Side-chain replacements in a nanobody directed at a DUF3090 family protein

The target was a DUF3090 family protein from a Chloroflexota bacterium.

Target sequence: MTLDLGTARGVDARAIGKPGERTFQLRVVGATEEAAALWLEKQQLQALSLAFSQVLAQTGGEDTPATDLAFFPDPPDADVHVGRMAVGYDPADKTVVIQAYDLTSDEDGAPDILMRITSVDVAQLSTRLKEMIAGGRPTCPLCGVPLDSSGHTCIRSNGHSEQPVPRDRMEDDDSEAQR

Starting nanobody, numbered sequentially along the chain: QVQLQESGGGLVQAGGSLRLSCAASERIDSFLRMGWFRQGPGKEREFAAAILVFIGTTYYADSVKGRFTISRDNDKNTVYLQMNSLKPDDTAVYYCAASRELEIDPDGIFPFGDYWGQGTQVTVSS

The predicted pose of the binder on its target:
């Protein structure tokens, strides 16, 4: 059964958990006030951040200051540990469309959660996702990838063919860092 | 209906280079991701390279990393695959692919295409 949240009234994101075991939560309040929490691993968070950057570039938008929800129900109406999700853009509605599947769900079926996120909320979420990915570390101003002691080869600074190294970067710091 | 047309394939000696082109019937900025897959003799189709159309981030299969370069030219509505240091194992039909969605699993963005070209043959002789 799909929970269709429609166009979200509010969204934010936060990191939760103990050092060494942090997970990330996307919190969504739907058009009719249904609330969903979607739990993501760091690699999924990084991928979602890249998806948002794509949409912002496509639409001429930029990151804006992150915001937090003033209220989010506990428990929410849905609490999903995301296995697979599909992220697209609907130009007619100017929304990002997200279909999310719980880890235990059949990915050939209907999604467990369907939501639309406005460009305004994409812009502010993008900032929060990048902050959460960096865990307080500085990020590359060209591509947004966290800078660490092992260095960073940026596609825009290195002539391209070897950028990007998304999975290598996720492995180096994310597996050890508990922020 | 979206159509993708590959060109630039052919016969080349090992160590040589080829540049594949993929022209789309729609502007490529209507997609989030474009890329190349290949299918060698007796093998399943496998991912080779992809590009996030707007931010330019690129991904490569380990088997082609360092030798192949994907790029795009939005003004020409075309995606390119520059293939250098070709090996006989690179012999395959190369397919252009595009998607309006990004598919994300627990390991990150995974290779995926909604629209496919008819393919262009690349043959690398010893």
């Amino acid at each position: 059964m799909t929970l269709d949240l429609g166009t979200a009234r509010g969204v934010d994101a936060r990191a939760i958990g103990k050092p060494g075991e942090r997970t990330f939560q996307l919190r969504v309040v739907g058009a009719t006030e249904e609330a969903a929490a979607l739990w993501l691993e760091k690699q999924q968070l990084q991928a979602l951040s890249l998806a948002f950057s794509q949409v912002l570039a496509q639409t001429g938008g930029e990151d804006t200051p992150a915001t937090d929800l003033a209220f989010f129900p506990d428990p929410p109406d849905a609490d999903v540990h995301v296995g697979r999700m599909a992220v697209g853009y609907d130009p007619a509605d100017k929304t990002v469309v997200i279909q999310a599947y719980d880890l235990t769900s059949d990915e050939d079926g209907a999604p467990d959660i369907l939501m639309r996120i406005t460009s305004v909320d994409v812009a502010q979420l993008s900032t929060r996702l990048k902050e959460m990915i960096a865990g307080g570390r500085p990020t590359c101003p060209l591509c947004g990838v966290p800078l660490d002691s092992s260095g960073h080869t940026c596609i825009r600074s290195n002539g391209h063919s070897e950028q990007p190294v998304p999975r290598d970067r996720m492995e180096d710091d994310d597996s050890e860092a508990q922020r | 209906q979206v159509q993708l047309q590959e060109s630039g394939g052919g016969l080349v000696q090992a160590g040589g280079s080829l540049r594949l082109s993929c022209a789309a019937s729609e502007r490529i900025d209507s997609f989030l991701r474009m890329g190349w897959f290949r299918q060698g003799p007796g093998k399943e189709r496998e991912f080779a390279a992809a590009i996030l159309v707007f931010i330019g981030t690129t991904y490569y299969a380990d088997s082609v990393k360092g030798r192949f370069t994907i790029s795009r030219d939005n003004d020409k509505n075309t995606v390119y695959l520059q293939m250098n240091s070709l090996k006989p194992d690179d012999t395959a039909v190369y397919y252009c692919a595009a998607s309006r969605e990004l598919e994300i699993d627990p390991d990150g963005i995974f290779p995926f295409g909604d629209y496919w070209g008819q393919g262009t043959q690349v043959t690398v002789s010893s």

All structures and outcomes described here were predicted computationally, and none was tested by experiment.

The first mutant, Phe54Ile with Phe110Ala, was predicted to be tolerated without gain, and the starting design remained the current lead. In the binder's CDR2 loop, Phe54 had rested on Gln54, Ala57 and Gln58 of a target helix. The smaller isoleucine lost target Gln58 but kept its backbone hydrogen bond to target Gln54. In CDR3, Ala110 gave up the contact with target Arg84. Although the pose shifted, neither ring appeared essential.

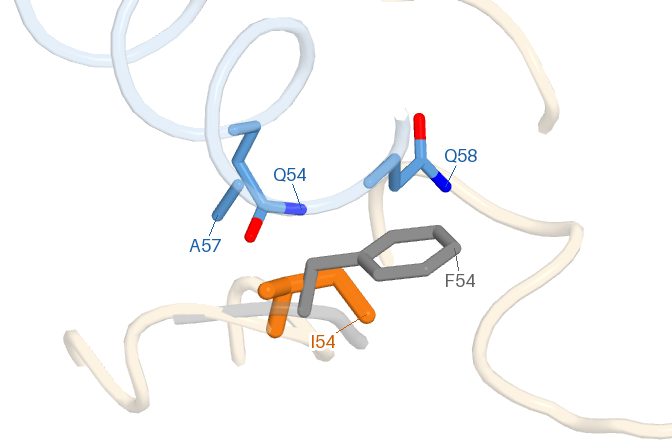
Phe54Ile, with the old side chain in gray, the new one in orange, and target Gln54, Ala57 and Gln58 in blue. Throughout, dashed lines are the polar contacts of just the one model drawn; the text counts only contacts that most of the models share.

Thr57Val with Ile104Pro was predicted to weaken binding greatly. Binder Thr57 had no steady partner, whereas Ile104 had packed against target Gln44, Ala47 and Met85 and shared a backbone hydrogen bond with the last. The mutant could not be placed reliably. Proline lacks an amide hydrogen and restricts the main chain, so it probably disrupted this pairing with the target strand.

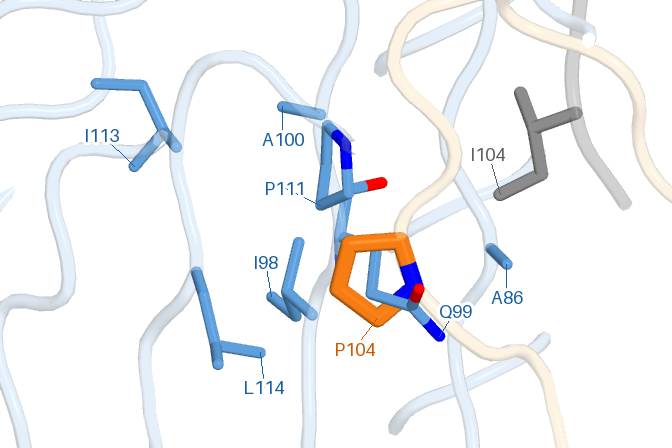
Ile104Pro, superimposed on the earlier design's pose, with target residues including Ala86, Ile98 and Gln99.

The pair Tyr59Asn and Ile104Leu was far inferior by the score. Binder Tyr59 had only grazed target Leu50, while Ile104 had spanned the target's helix and strand. No dependable binding mode emerged. Leucine branches farther from the backbone and may have fitted that space poorly, but the loss of tyrosine could also have contributed.

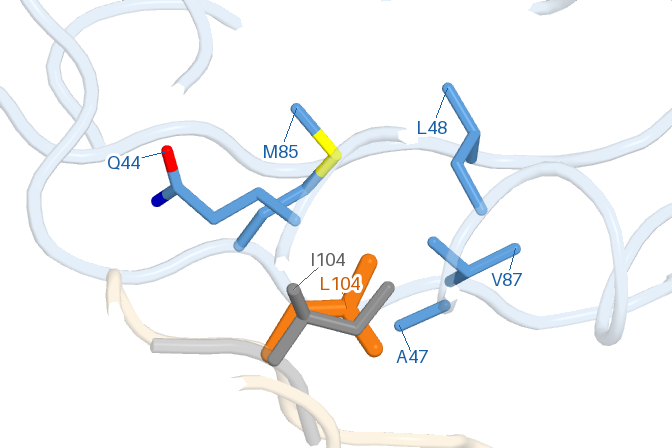
Ile104Leu with target Gln44, Ala47, Leu48, Met85 and Val87.

Combining Phe54Tyr with Ile104Pro was expected to hurt severely. The position of the binder became uncertain, leaving no new contacts to interpret. Tyrosine added only a hydroxyl to the ring that had lain on the target helix, so suspicion again fell on proline and the backbone bond to target Met85.

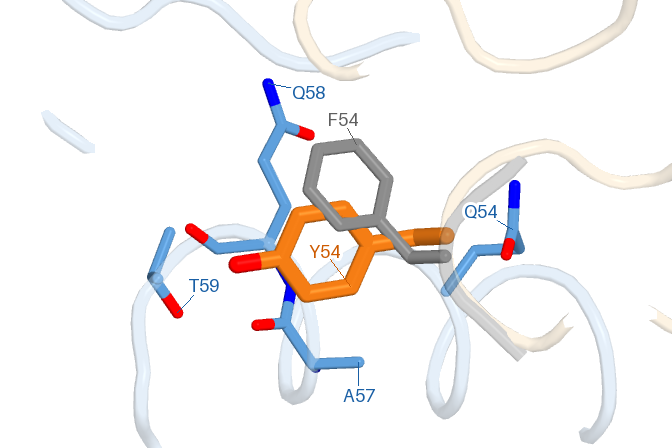
Phe54Tyr, overlaid on the earlier design's pose, with target Gln54, Ala57, Gln58 and Thr59.

Ile55Met with Thr58Phe was predicted to be highly damaging. Binder Ile55 had touched target Ser53 and bonded through its backbone to target Gln54, while Thr58 had made no lasting contact. Both replacements removed a β-branched side chain and might have reshaped CDR2, but the modelled complex was too uncertain to show a cause.

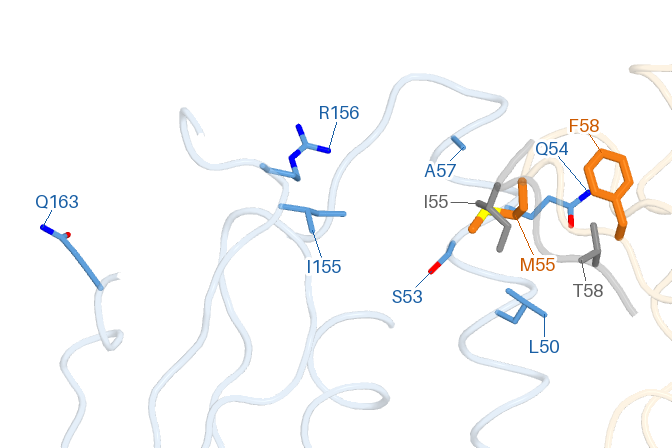
Ile55Met and Thr58Phe with target residues including Leu50, Ser53, Gln54 and Ala57.

The mutant carrying Arg100Phe, Ile109Val and Phe110Leu was inferior by the score. Binder residue 100 still only brushed target Val87, Gly88 and Tyr89, and Val109 stayed on target Ala47, but Leu110 lost target Arg84. The pose moved, and a backbone hydrogen bond to target Gln54 passed from binder Leu32 to Phe31. Losing the Arg84 contact had been tolerated earlier, so that alone seemed an insufficient explanation.

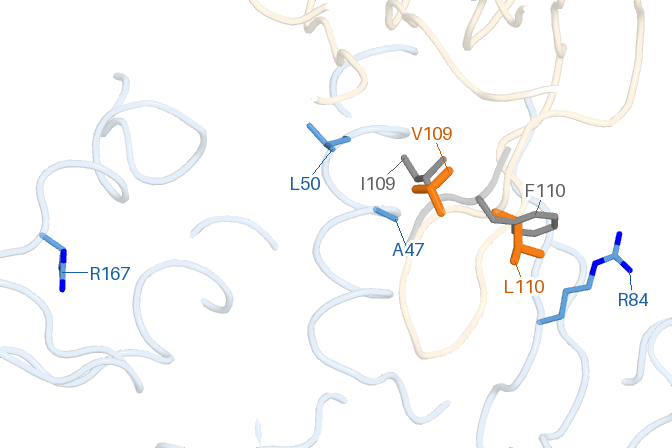
Ile109Val and Phe110Leu with target Ala47, Leu50, Arg84 and Arg167.

Phe54Arg with Leu102Ile was predicted to strengthen binding, and this mutant became the current lead. Arg54 preserved the contacts of phenylalanine and added a hydrogen bond to the backbone of target Ala57, as suits a side chain with an aliphatic stem and a donor tip. Ile102 retained target Ala51 and the backbone bond to target Val87 while also reaching target Gln54. In the adjusted pose, binder Ile104 met target Leu48. Either replacement could have supplied the benefit.

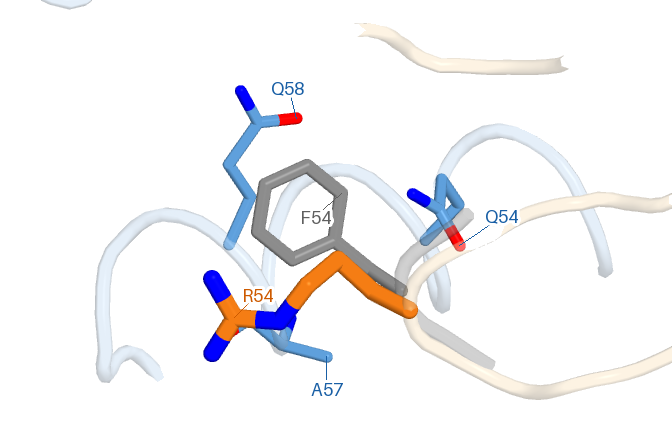
Phe54Arg beside target Gln54, Ala57 and Gln58.

Together, Pro106Leu, Asp107Lys and Gly108Leu were expected to hurt badly. Binder Pro106 had lain against target Gly83, Asp107 against target Arg167, and Gly108 close to target Gln43 and Ala47. No trustworthy pose was obtained. Exchanging both proline and glycine while reversing a charge near an arginine plausibly disturbed this part of CDR3.

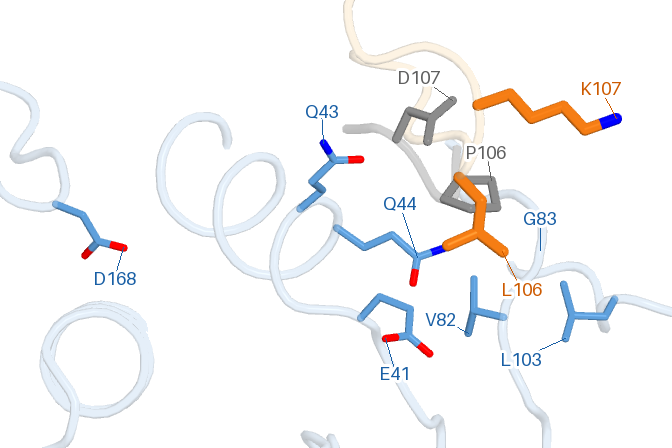
Pro106Leu and Asp107Lys with target residues including Glu41, Gln44 and Gly83.

Glu101Tyr, Asp105Tyr and Ile109Gln gave a mutant that was much inferior by the score. Tyr101 lay along target Ala86 to Gly88, and Tyr105 met target Arg84. However, the hydrogen bond from Glu101 to target Gln99 disappeared, and polar Gln109 left target Ala47. The binder shifted, forming some new hydrogen bonds but separating its Arg54 from target Gln54. The added aromatic contacts apparently could not offset these losses.

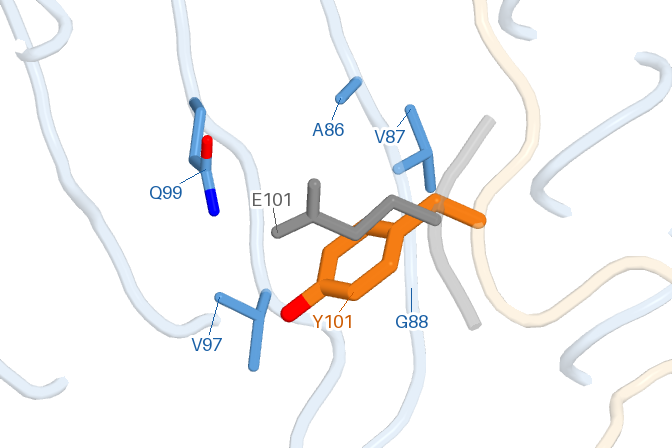
Glu101Tyr with target Ala86, Val87, Gly88, Val97 and Gln99.

The combination of Glu103Phe, Pro106Arg and Phe112His was predicted to be advantageous, and all three entered the current lead. Binder residue 103 exchanged a salt bridge with target Arg84 for packing against target Ala86. Arg106 kept the contact with target Gly83, added a backbone hydrogen bond to it, reached target Leu103 and formed a salt bridge with target Glu41. His112, like its predecessor, had no steady partner. Longer backbone pairing and charge complementarity were plausible causes, although no replacement was tested alone.

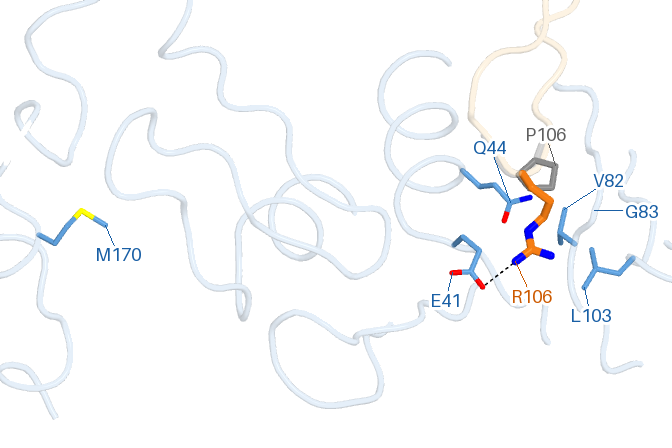
Pro106Arg with target residues including Glu41, Gly83 and Leu103.

Arg54Leu with Gly108His was predicted to weaken binding sharply. Leu54 still covered the target helix but could not hydrogen-bond to the backbone of target Ala57. His108 found no stable contact where glycine had skimmed target Gln43 and Ala47. Elsewhere, binder Glu101 lost target Val87 and binder Leu52 gained target Leu50. These modest changes hardly explained so large a decline, and the loop may have needed the flexibility of glycine.

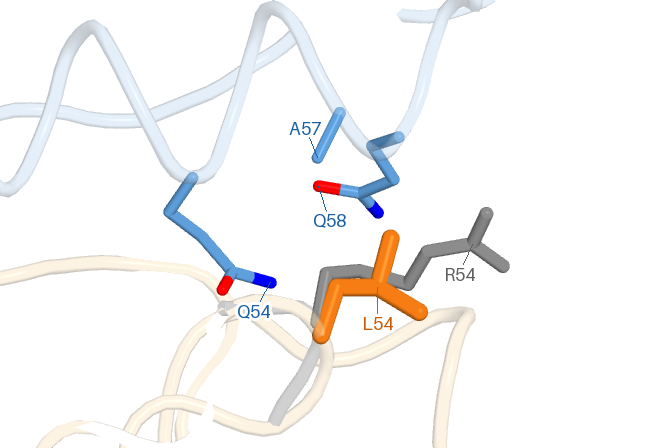
Arg54Leu beside target Gln54, Ala57 and Gln58.

By the score, Tyr59Arg with Gly108Pro was far inferior. Arg59 traded a faint contact with target Leu50 for one with target Gln178, and Pro108 pressed against target Gln43 and Gln178. Binder Asp105 gained a salt bridge with target Arg84 but approached the like charge of target Glu107. Binder Ile109 lost target Ala47, and Leu32 lost its bond to target Gln54. Removing glycine may again have distorted CDR3.

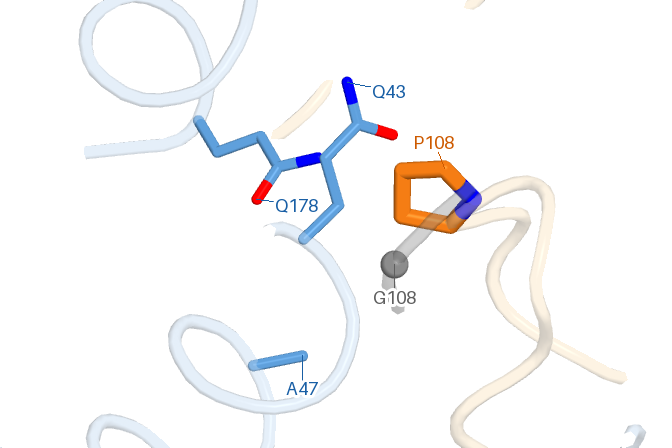
Gly108Pro with target Gln43, Ala47 and Gln178.

Val53Thr with Ile109Leu was expected to help, and both were carried into the current lead. Binder Val53 had scarcely reached target Gln54, whereas threonine, similar in size but bearing a hydroxyl, hydrogen-bonded to it. Leu109 kept target Ala47 and released target Leu50, which was now covered by binder Leu52, Ile55 and Thr57. These gains seemed to outweigh the loss of the backbone bond from binder Leu32 to target Gln54.

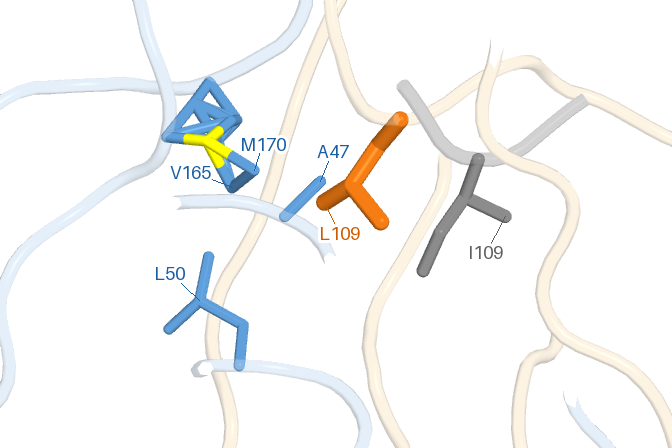
Ile109Leu with target Ala47, Leu50, Val165 and Met170.

Asp29Ser with Thr57Val left predicted binding essentially unchanged, and neither was retained. In CDR1, Ser29 lost the backbone hydrogen bond that aspartate had made to target Gln58, while Val57 lay on target Leu50 as threonine had. That bond therefore seemed dispensable. The tolerance of valine also supported proline as the cause of the earlier decline with Thr57Val and Ile104Pro.

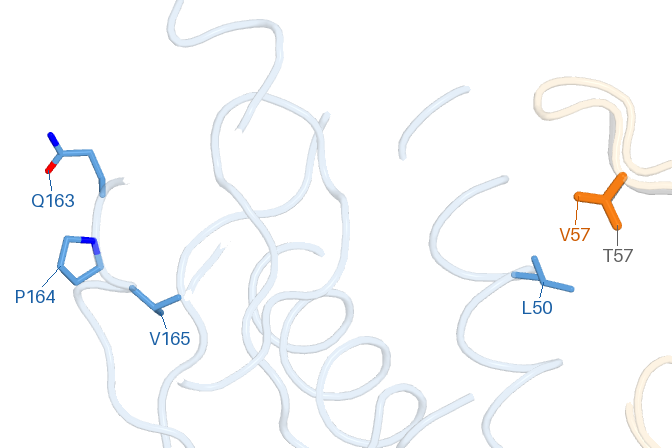
Thr57Val with target Leu50, Gln163, Pro164 and Val165.

Thr57Ile with Leu109Asn was predicted to be damaging. Ile57 maintained the contact with target Leu50, but Asn109 nearly lost target Ala47. As the pose changed, binder Leu32 left target Val55 and binder Ile102 left target Gln54. A polar amide was probably a poor partner for the alanine methyl group, although the extra bulk at binder position 57 could also have mattered.

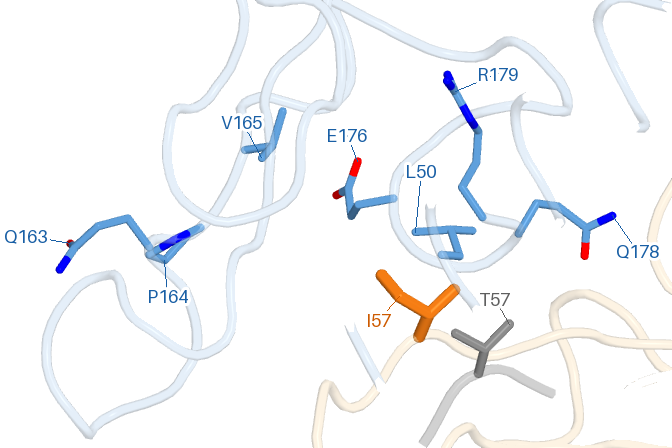
Thr57Ile with target residues including Leu50, Gln163, Pro164 and Val165.

The best design overall carried Val53Thr, Phe54Arg, Leu102Ile, Glu103Phe, Pro106Arg, Ile109Leu and Phe112His. It was far superior to the starting design by the score, and its interface was predicted with confidence.

Final sequence: QVQLQESGGGLVQAGGSLRLSCAASERIDSFLRMGWFRQGPGKEREFAAAILTRIGTTYYADSVKGRFTISRDNDKNTVYLQMNSLKPDDTAVYYCAASREIFIDRDGLFPHGDYWGQGTQVTVSS

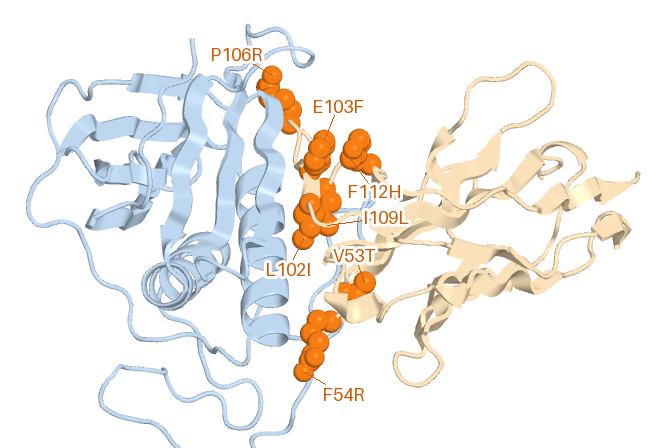
The final complex, with the target in pale blue, the binder in pale orange and the replaced side chains as orange spheres.

The predictions favored a CDR3 whose backbone at positions 102, 104 and 106 paired with target Val87, Met85 and Gly83. Its preferred side chains toward the neighboring helix were aliphatic: Ile102 on target Ala51, Ile104 on target Gln44, Ala47 and Leu48, and Leu109 on target Ala47. Phe103 covered target Arg84 and Ala86, and Glu101 hydrogen-bonded to target Gln99. In CDR2, the favored arrangement surrounded target Leu50 with packing contacts and offered target Gln54 hydrogen bonds from Thr53 and the backbone of residues 54 and 55. Arginine suited binder positions 54 and 106, although the respective bonds to target Ala57 and Glu41 did not persist in the final model.

The predictions disfavored mutants that replaced binder Ile104, even with leucine, gave Gly108 a side chain, or put a polar amide at position 109. Each of these changes came with others, so the cautions rested on recurring patterns rather than isolated tests.